Interviewer: The binder, an antibody Fv, covers a patch of strands and loops on a META domain-containing protein from Arthrobacter. The target sequence is: MRTRFTFLALALLLGAAACAADPGGSGSPASPDDSGSGGPSPSSSAAGSAAGTWGNPENTREPSLELHEDGRLTGTDGCNRLMGQWALEEGKVIFKEVAMTMMACPDVDQWLASAVSAVPAADTLLVYDGAGNEIGTLTR

The starting design is: VH: QVQLQQSGPGLVKPSQTLSLTCAISGDSVTSSNVAWNWIRQSPSRGLEWLGRIFGNGKAPNDYALSVKSRITINPDTSKNQFSLQLNSVTPEDTAVYYCARQLFQGYMAIDIWGQGTLVTVSS VL: DIQMTQSPSSLSASVGDRVTITCRASQTIYKELAWYQQKPGKAPKLLIYAASTLQSGVPSRFSGSGSGTDFTLTISSLQPEDFATYYCQQDRYLSTFGQGTKVEIK

The two are predicted to dock like this:
Amino acid sequence: MRTRFTFLALALLLGAAACAADPGGSGSPASPDDSGSGGPSPSSSAAGSAAGTWGNPENTREPSLELHEDGRLTGTDGCNRLMGQWALEEGKVIFKEVAMTMMACPDVDQWLASAVSAVPAADTLLVYDGAGNEIGTLTR
Amino acid sequence: QVQLQQSGPGLVKPSQTLSLTCAISGDSVTSSNVAWNWIRQSPSRGLEWLGRIFGNGKAPNDYALSVKSRITINPDTSKNQFSLQLNSVTPEDTAVYYCARQLFQGYMAIDIWGQGTLVTVSS
Amino acid sequence: DIQMTQSPSSLSASVGDRVTITCRASQTIYKELAWYQQKPGKAPKLLIYAASTLQSGVPSRFSGSGSGTDFTLTISSLQPEDFATYYCQQDRYLSTFGQGTKVEIK
């Protein structure tokens, strides 16, 4: 019985390079009060700085998210308001207890409504559904 | 057509719990396109949003940071009402309290207010 | 918290005057701003939402403008029933109100 199946591995390794977090300071080189630190750590890791605005909230017909530092999320899928919680788990943003309003917008691609998780990069948030498919991206 | 009727005591002693109820007619507390808010007003603080619950029940409640440790807002689907509980009150909690409907249509808008209930916190 | 600052705190005006009230957010709220009118002993009444959208049943002499941090409510020709206190409100995150602007008869 032949059971050897070779699946082509999808290379999803293009995540943000910097996983190192700076202690308490901004992700920048030494300021006047931080001179003489050890060698510079990689700063501004997208995994360590997932909080903030993703997408453009000025355009209410396009998706956007606000990942608040207190673990709440707000946003829109271009039609309905999203609200819920998020957490950073093993370098991934996990969306939790997400609810949305119930308007019909037949001319809007509401892909963000299916979001379960995301992988942050410096300027890009790659968003995934419950099956692990990439369903879209948001930029900042 | 949608109306909000408030009820609850107008006098509460310090350290006790302030409890108010808002009865809804012409809409449902579980309506998925609305949120139900409590807002208060005093001469010293003006209008102060306290918190809200969402009709669809899936979103977590939102509470203002200033009262987050003391506030609870609950629906009562059997009576078509929602309530405010504010624990450990002080005279600083003296205000007119409003319940209010927030309708979602792209942007959120608080379009219907109750009549207000003056609550005095005093010994 | 996002702080909302209204200006002026009060003003005196005559019937027929153009009245302008400003509201400034401590950080961008995009267009997530509403304006309310309140008369003594009454609950606030919604005038404008989404910075510039007039609520149904509100007279067209009321208008709103702005985006980001700076917003304006305008009453193009003040009427006797417009003497009231006006409030702005942000609902970008953890809603907050401005301190109010009292419009009084001159």

What does that surface offer?

Designer: It has charged residues, including Glu66, Arg72 and Arg81, alongside the greasier Met83 and a methionine-rich loop from Ala99 to Met103. Binder residues carry VH or VL, all others are the target's, and numbering runs sequentially along each chain. Every structure and binding effect here comes from computation, not measurement.

Interviewer: What does VH Met108 to Phe do, in CDR-H3?

Designer: It is predicted to be deleterious. The methionine lies against Arg81, and with phenylalanine the model finds no reliable pose. A rigid ring may fit poorly where a flexible chain can adapt.

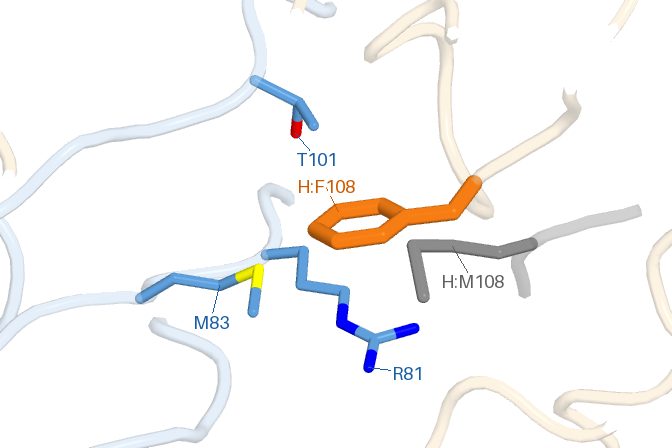
VH Met108 to Phe near Arg81, Met83 and Thr101, with the old side chain gray, the new one orange and target residues blue. Dashes in these pictures mark polar contacts in a single prediction; only those that persist from model to model count as bonds in the text.

Interviewer: And VL Tyr30 to Leu, in CDR-L1?

Designer: That gives a predicted loss. The tyrosine rests on Pro57 and Glu58, while the leucine candidate has no dependable placement. Aromatic rings stack well on proline, which leucine may not reproduce.

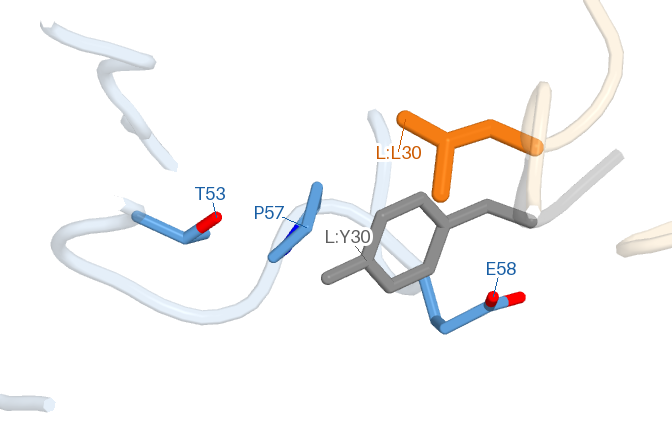
VL Tyr30 to Leu near Thr53, Pro57 and Glu58.

Interviewer: Suppose VL Tyr30 to Leu comes with VL Arg92 to Leu, in CDR-L3?

Designer: The pair is predicted to be deleterious, with an uncertain pose. VL Arg92 touches Pro57 and forms a salt bridge with Glu66, which leucine cannot make. The other mutation already costs something alone, so the arginine's share is unclear.

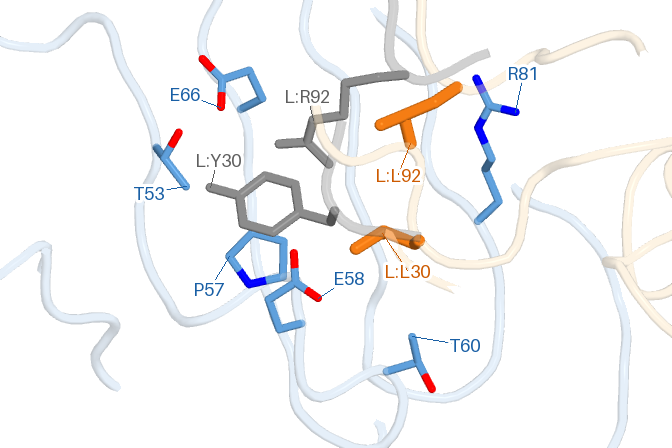
VL Tyr30 to Leu and VL Arg92 to Leu, with Pro57, Glu58 and Glu66.

Interviewer: What about VL Leu94 to Asp, also in CDR-L3?

Designer: A loss is predicted, and the binder's position becomes doubtful. The leucine has no steady target contact, so contacts don't explain this.

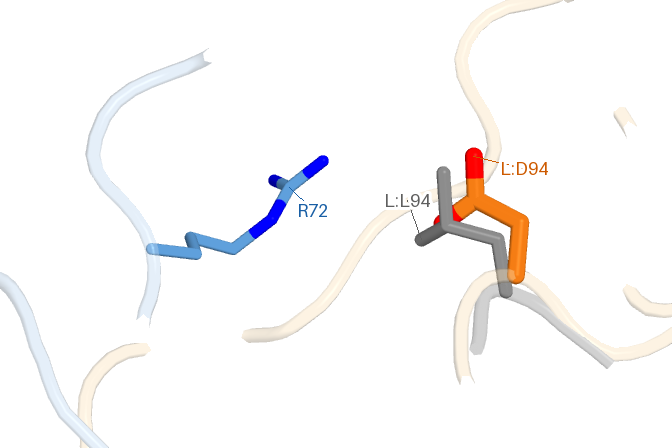
VL Leu94 to Asp near Arg72, laid onto the earlier pose.

Interviewer: How does VL Tyr30 to Lys fare?

Designer: It is predicted to be deleterious. Lysine could in principle pair with Glu58, but no trustworthy pose emerges. Charge seems a poor substitute for the ring on Pro57.

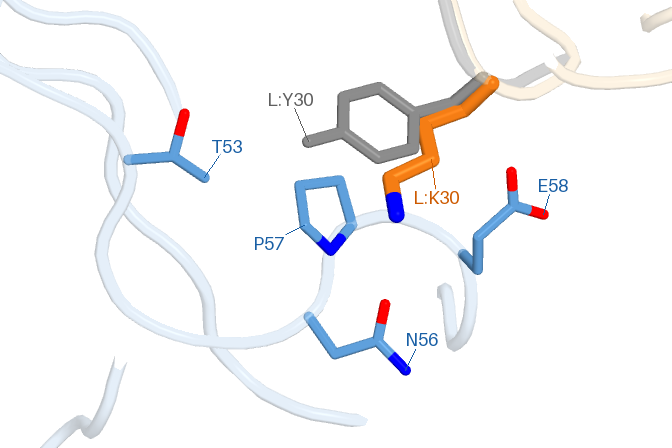
VL Tyr30 to Lys near Pro57 and Glu58, laid onto the earlier pose.

Interviewer: And VH Pro60 to Gln, in CDR-H2?

Designer: It brings a predicted loss and an unresolved pose. The proline only grazes Gly84, Gln85 and Glu97, so its value may lie in stiffening the binder's loop.

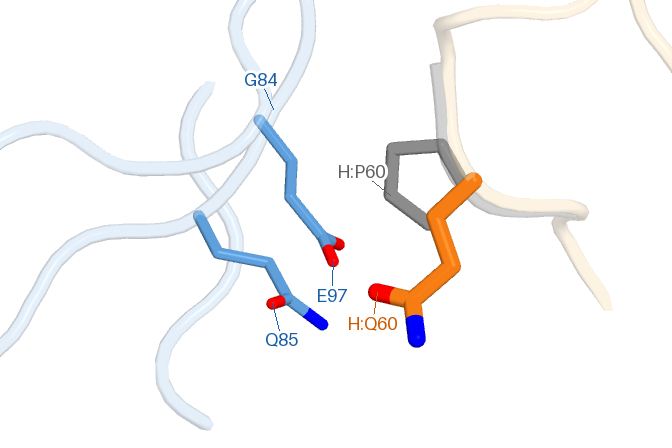
VH Pro60 to Gln near Gly84, Gln85 and Glu97, laid onto the earlier pose.

Interviewer: What happens with VH Ala109 to Met, in CDR-H3?

Designer: There is a large predicted gain, and this becomes the working design. Neither side chain steadily touches the target, but the pose shifts: VH Asn33 gains a hydrogen bond to the Met102 backbone, and VH Pro60 settles against Arg72. The effect looks indirect, perhaps through packing within the antibody.

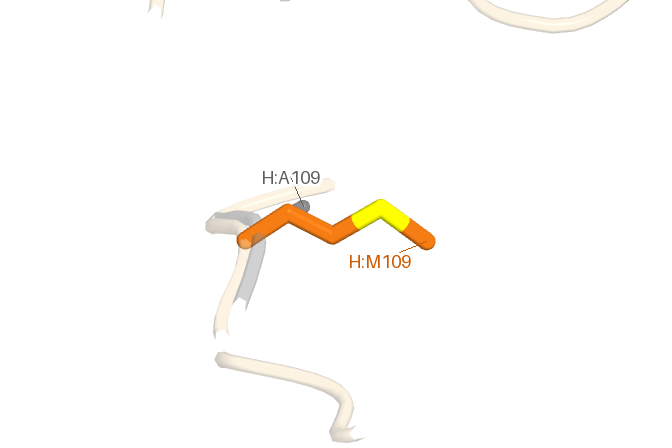
VH Ala109 to Met, with the old binder laid onto the new pose and no target residue close enough to draw.

Interviewer: What of VH Lys58 to Arg, in CDR-H2, with VL Tyr93 to Phe, in CDR-L3?

Designer: Together they give a large predicted loss, with no convincing pose. The lysine only brushes Ala99, whereas the tyrosine lies against His68, Asp70, Arg72 and Thr74 and hydrogen-bonds to Asp70. Losing its hydroxyl could matter, but neither mutation is isolated.

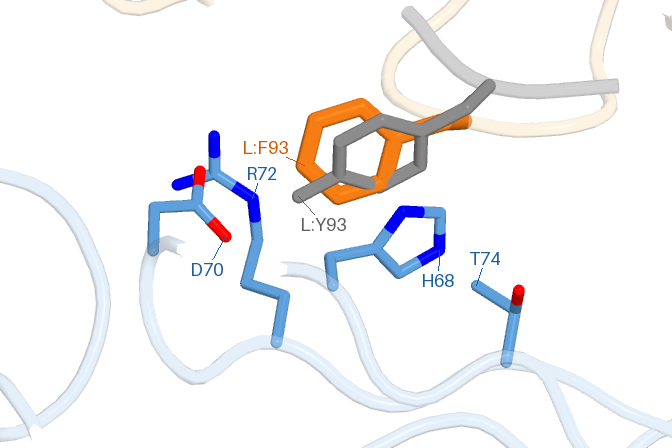
VL Tyr93 to Phe with His68, Asp70, Arg72 and Thr74.

Interviewer: And VH Asn56 to Phe, in CDR-H2, with VH Gly106 to Glu, in CDR-H3?

Designer: The pair is predicted to be beneficial, and both join the working design. The asparagine's hydrogen bond to the Met100 backbone gives way to a ring spread over Met83, Ala99, Met100 and Thr101. The glycine skims Thr60, and the glutamate skims Met103. As the pose shifts, VH Phe104 reaches Met83 and VL Ser67 loses its hydrogen bond to Glu58. Covering greasy surface plausibly helps, though the credit cannot be divided.

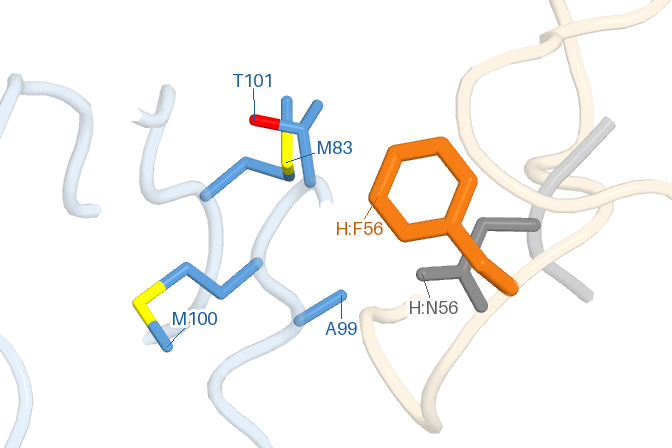
VH Asn56 to Phe with Met83, Ala99, Met100 and Thr101.

Interviewer: What does VH Lys58 to Asn do?

Designer: It is predicted to be neutral, so the lysine stays. Both side chains sit at the fringe of Glu97 and Ala99. Elsewhere, new packing on Glu66, Arg72 and Glu97 may offset lost salt bridges to Arg72 and Arg81.

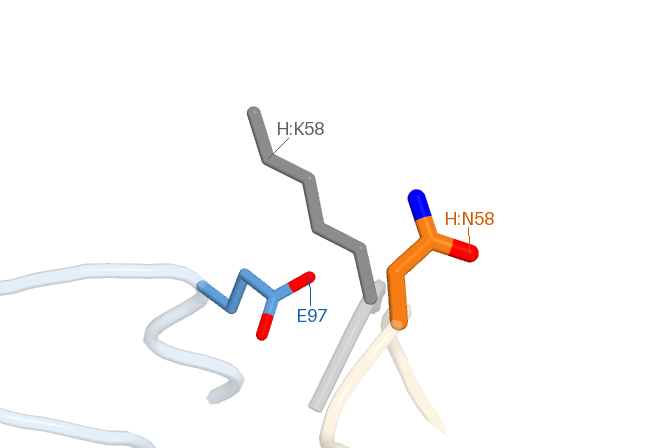
VH Lys58 to Asn near Glu97.

Interviewer: And VL Tyr93 to Gly?

Designer: The result is a predicted loss. Glycine hardly reaches His68 and Arg72, giving up the ring's packing and the hydrogen bond to Asp70. VH Asp62 also loses its salt bridge with Arg72, and new packing nearby apparently cannot compensate.

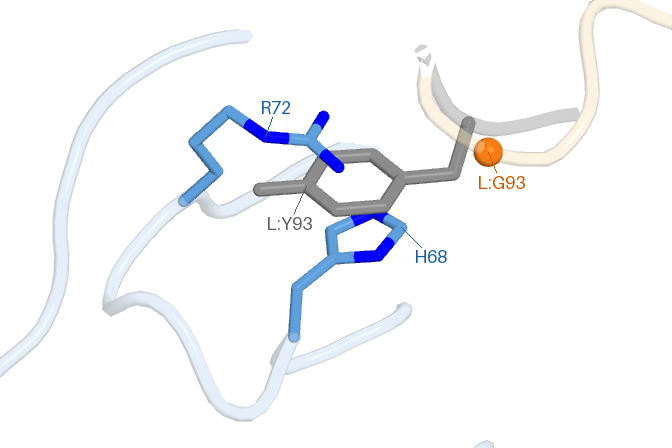
VL Tyr93 to Gly near His68 and Arg72, with the old binder laid onto the new pose.

Interviewer: How about VH Phe54 to Met, in CDR-H2?

Designer: Predicted binding is about unchanged, and the working design keeps phenylalanine. Either residue sits against Met83, suggesting that hydrophobic bulk is enough here.

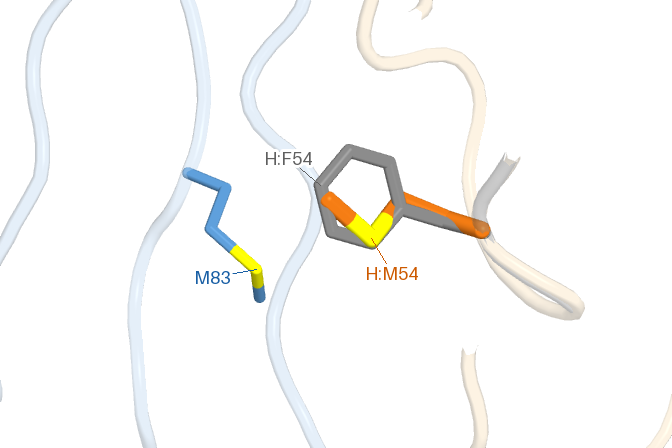
VH Phe54 to Met beside Met83, with the old binder laid onto the new pose.

Interviewer: What comes of VH Phe56 to Asp with VL Glu32 to Asp, in CDR-L1?

Designer: That candidate is predicted to be strongly deleterious, and its pose is unreliable. One mutation puts a charge where a ring covers Met83 and Ala99 through Thr101. The other shortens the side chain that forms a salt bridge with Arg81. Either or both could be responsible.

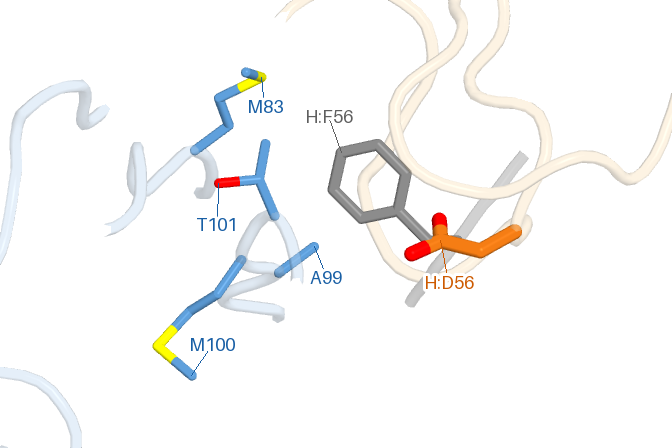
VH Phe56 to Asp with Met83, Ala99, Met100 and Thr101.

Interviewer: And VH Ala35 to Phe, in CDR-H1?

Designer: A predicted gain makes this the working design. Alanine has no steady contact, while the ring reaches Arg81, Met83 and Thr101, probably filling empty space. VH Ser32 now hydrogen-bonds to the Met102 backbone in place of VH Asn33, which moves against Met103. VH Phe56 lets go of Met83 and Ala99.

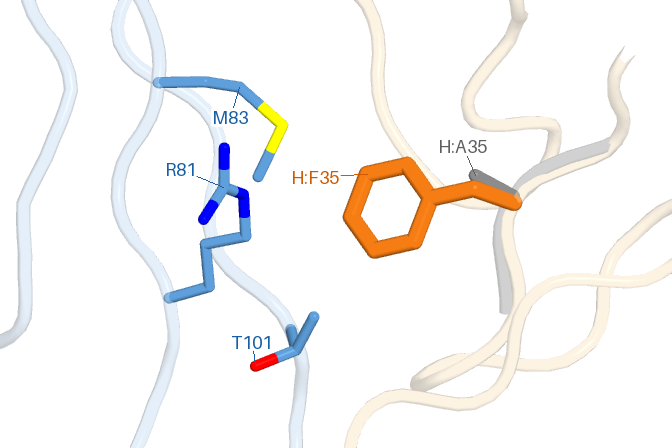
VH Ala35 to Phe with Arg81, Met83 and Thr101, with the old binder laid onto the new pose.

Interviewer: What about VL Tyr30 to Ile?

Designer: The predicted loss is large. In the working design, the tyrosine also hydrogen-bonds to Thr53. Isoleucine still meets Pro57 and Glu58 but lacks that bond. The pose shifts, and VH Ser32 loses its hydrogen bonds to Met102. Hydrophobic contact alone seems insufficient.

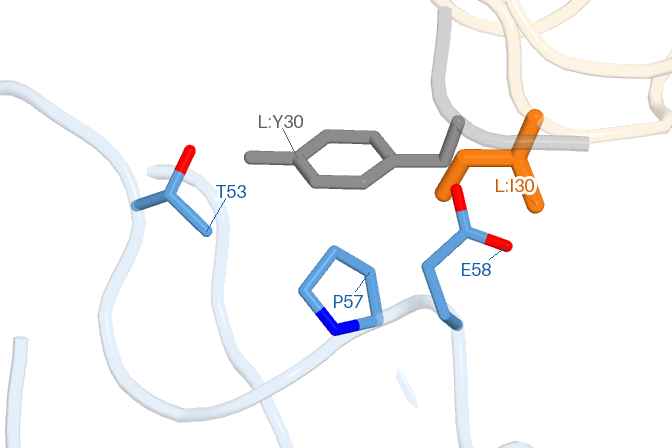
VL Tyr30 to Ile with Thr53, Pro57 and Glu58.

Interviewer: And VH Ser32 to Arg, in CDR-H1?

Designer: This is predicted to be neutral and is not kept. Arginine stays against Met102 without the serine's hydrogen bonds. In the shifted pose, VH Asn33 bonds to that backbone instead, which may compensate, although VL Tyr30 loses its bond to Thr53.

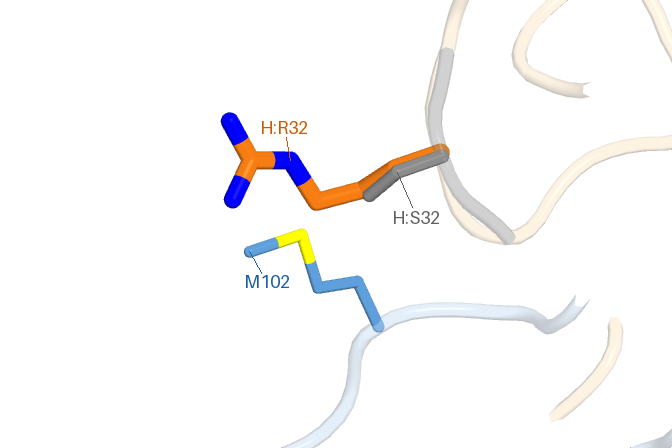
VH Ser32 to Arg beside Met102, with the old binder laid onto the new pose.

Interviewer: What does VL Tyr30 to Ser do?

Designer: It is predicted to be strongly deleterious. Serine has a hydroxyl, but it makes no bond to Thr53 and scarcely reaches Pro57 and Glu58. VL Arg92 picks up Thr53, while contacts with Met102 and Med103 thin out. Every substitution here points to the value of tyrosine's ring and reach.

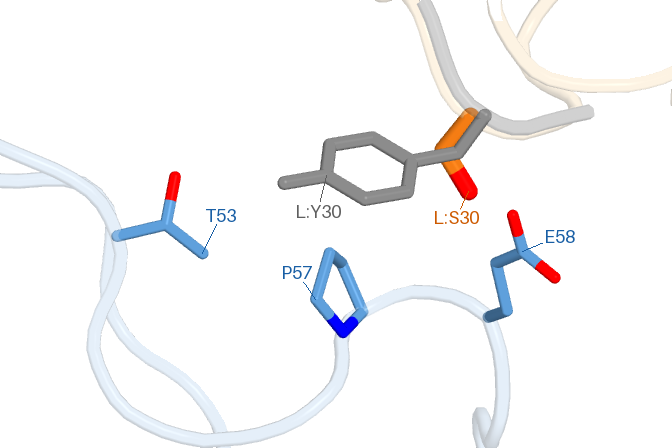
VL Tyr30 to Ser with Thr53, Pro57 and Glu58.

Interviewer: Which design comes out best overall?

Designer: The one carrying VH Ala35 to Phe, Asn56 to Phe, Gly106 to Glu and Ala109 to Met. It shows a large predicted gain over the start, with a confidently modelled interface. Its sequence is: VH: QVQLQQSGPGLVKPSQTLSLTCAISGDSVTSSNVFWNWIRQSPSRGLEWLGRIFGFGKAPNDYALSVKSRITINPDTSKNQFSLQLNSVTPEDTAVYYCARQLFQEYMMIDIWGQGTLVTVSS VL: DIQMTQSPSSLSASVGDRVTITCRASQTIYKELAWYQQKPGKAPKLLIYAASTLQSGVPSRFSGSGSGTDFTLTISSLQPEDFATYYCQQDRYLSTFGQGTKVEIK

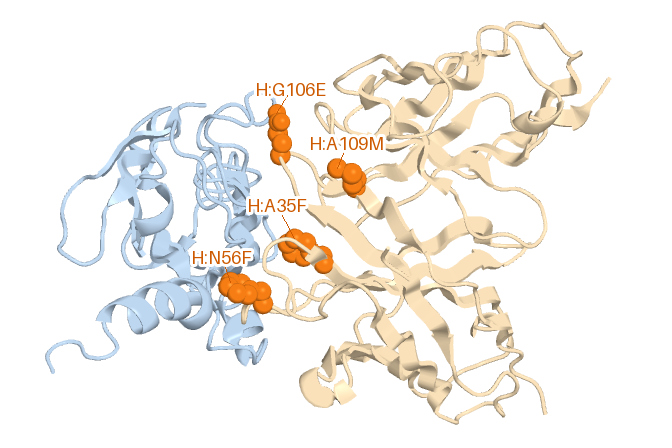
The final complex, with the target pale blue, the binder pale orange and side chains that differ from the start as orange spheres.

Interviewer: So what does this target want from a binder?

Designer: The predictions favor hydrophobic cover over Arg81, Met83 and the Ala99 to Met103 loop. VH Phe35, Phe54, Phe56 and Phe104 supply it, with methionine comparable at VH 54. They also favor flexible VH Met108 against Arg81, proline at VH 60 and methionine at VH 109, away from the target.

Around that center, they favor VL Tyr30 on Pro57 and Glu58, and VL Tyr93 bonded to Asp70. VL Arg92 pairs with Glu66, VH Asp62 pairs with Arg72, and VH Glu106 hydrogen-bonds to Thr60, though none is tested alone. VH 32 and VH 58 each tolerate a polar substitution.

The predictions argue against replacing either VL tyrosine, putting phenylalanine at VH 108 or aspartate at VL 94, and combining aspartates at VH 56 and VL 32.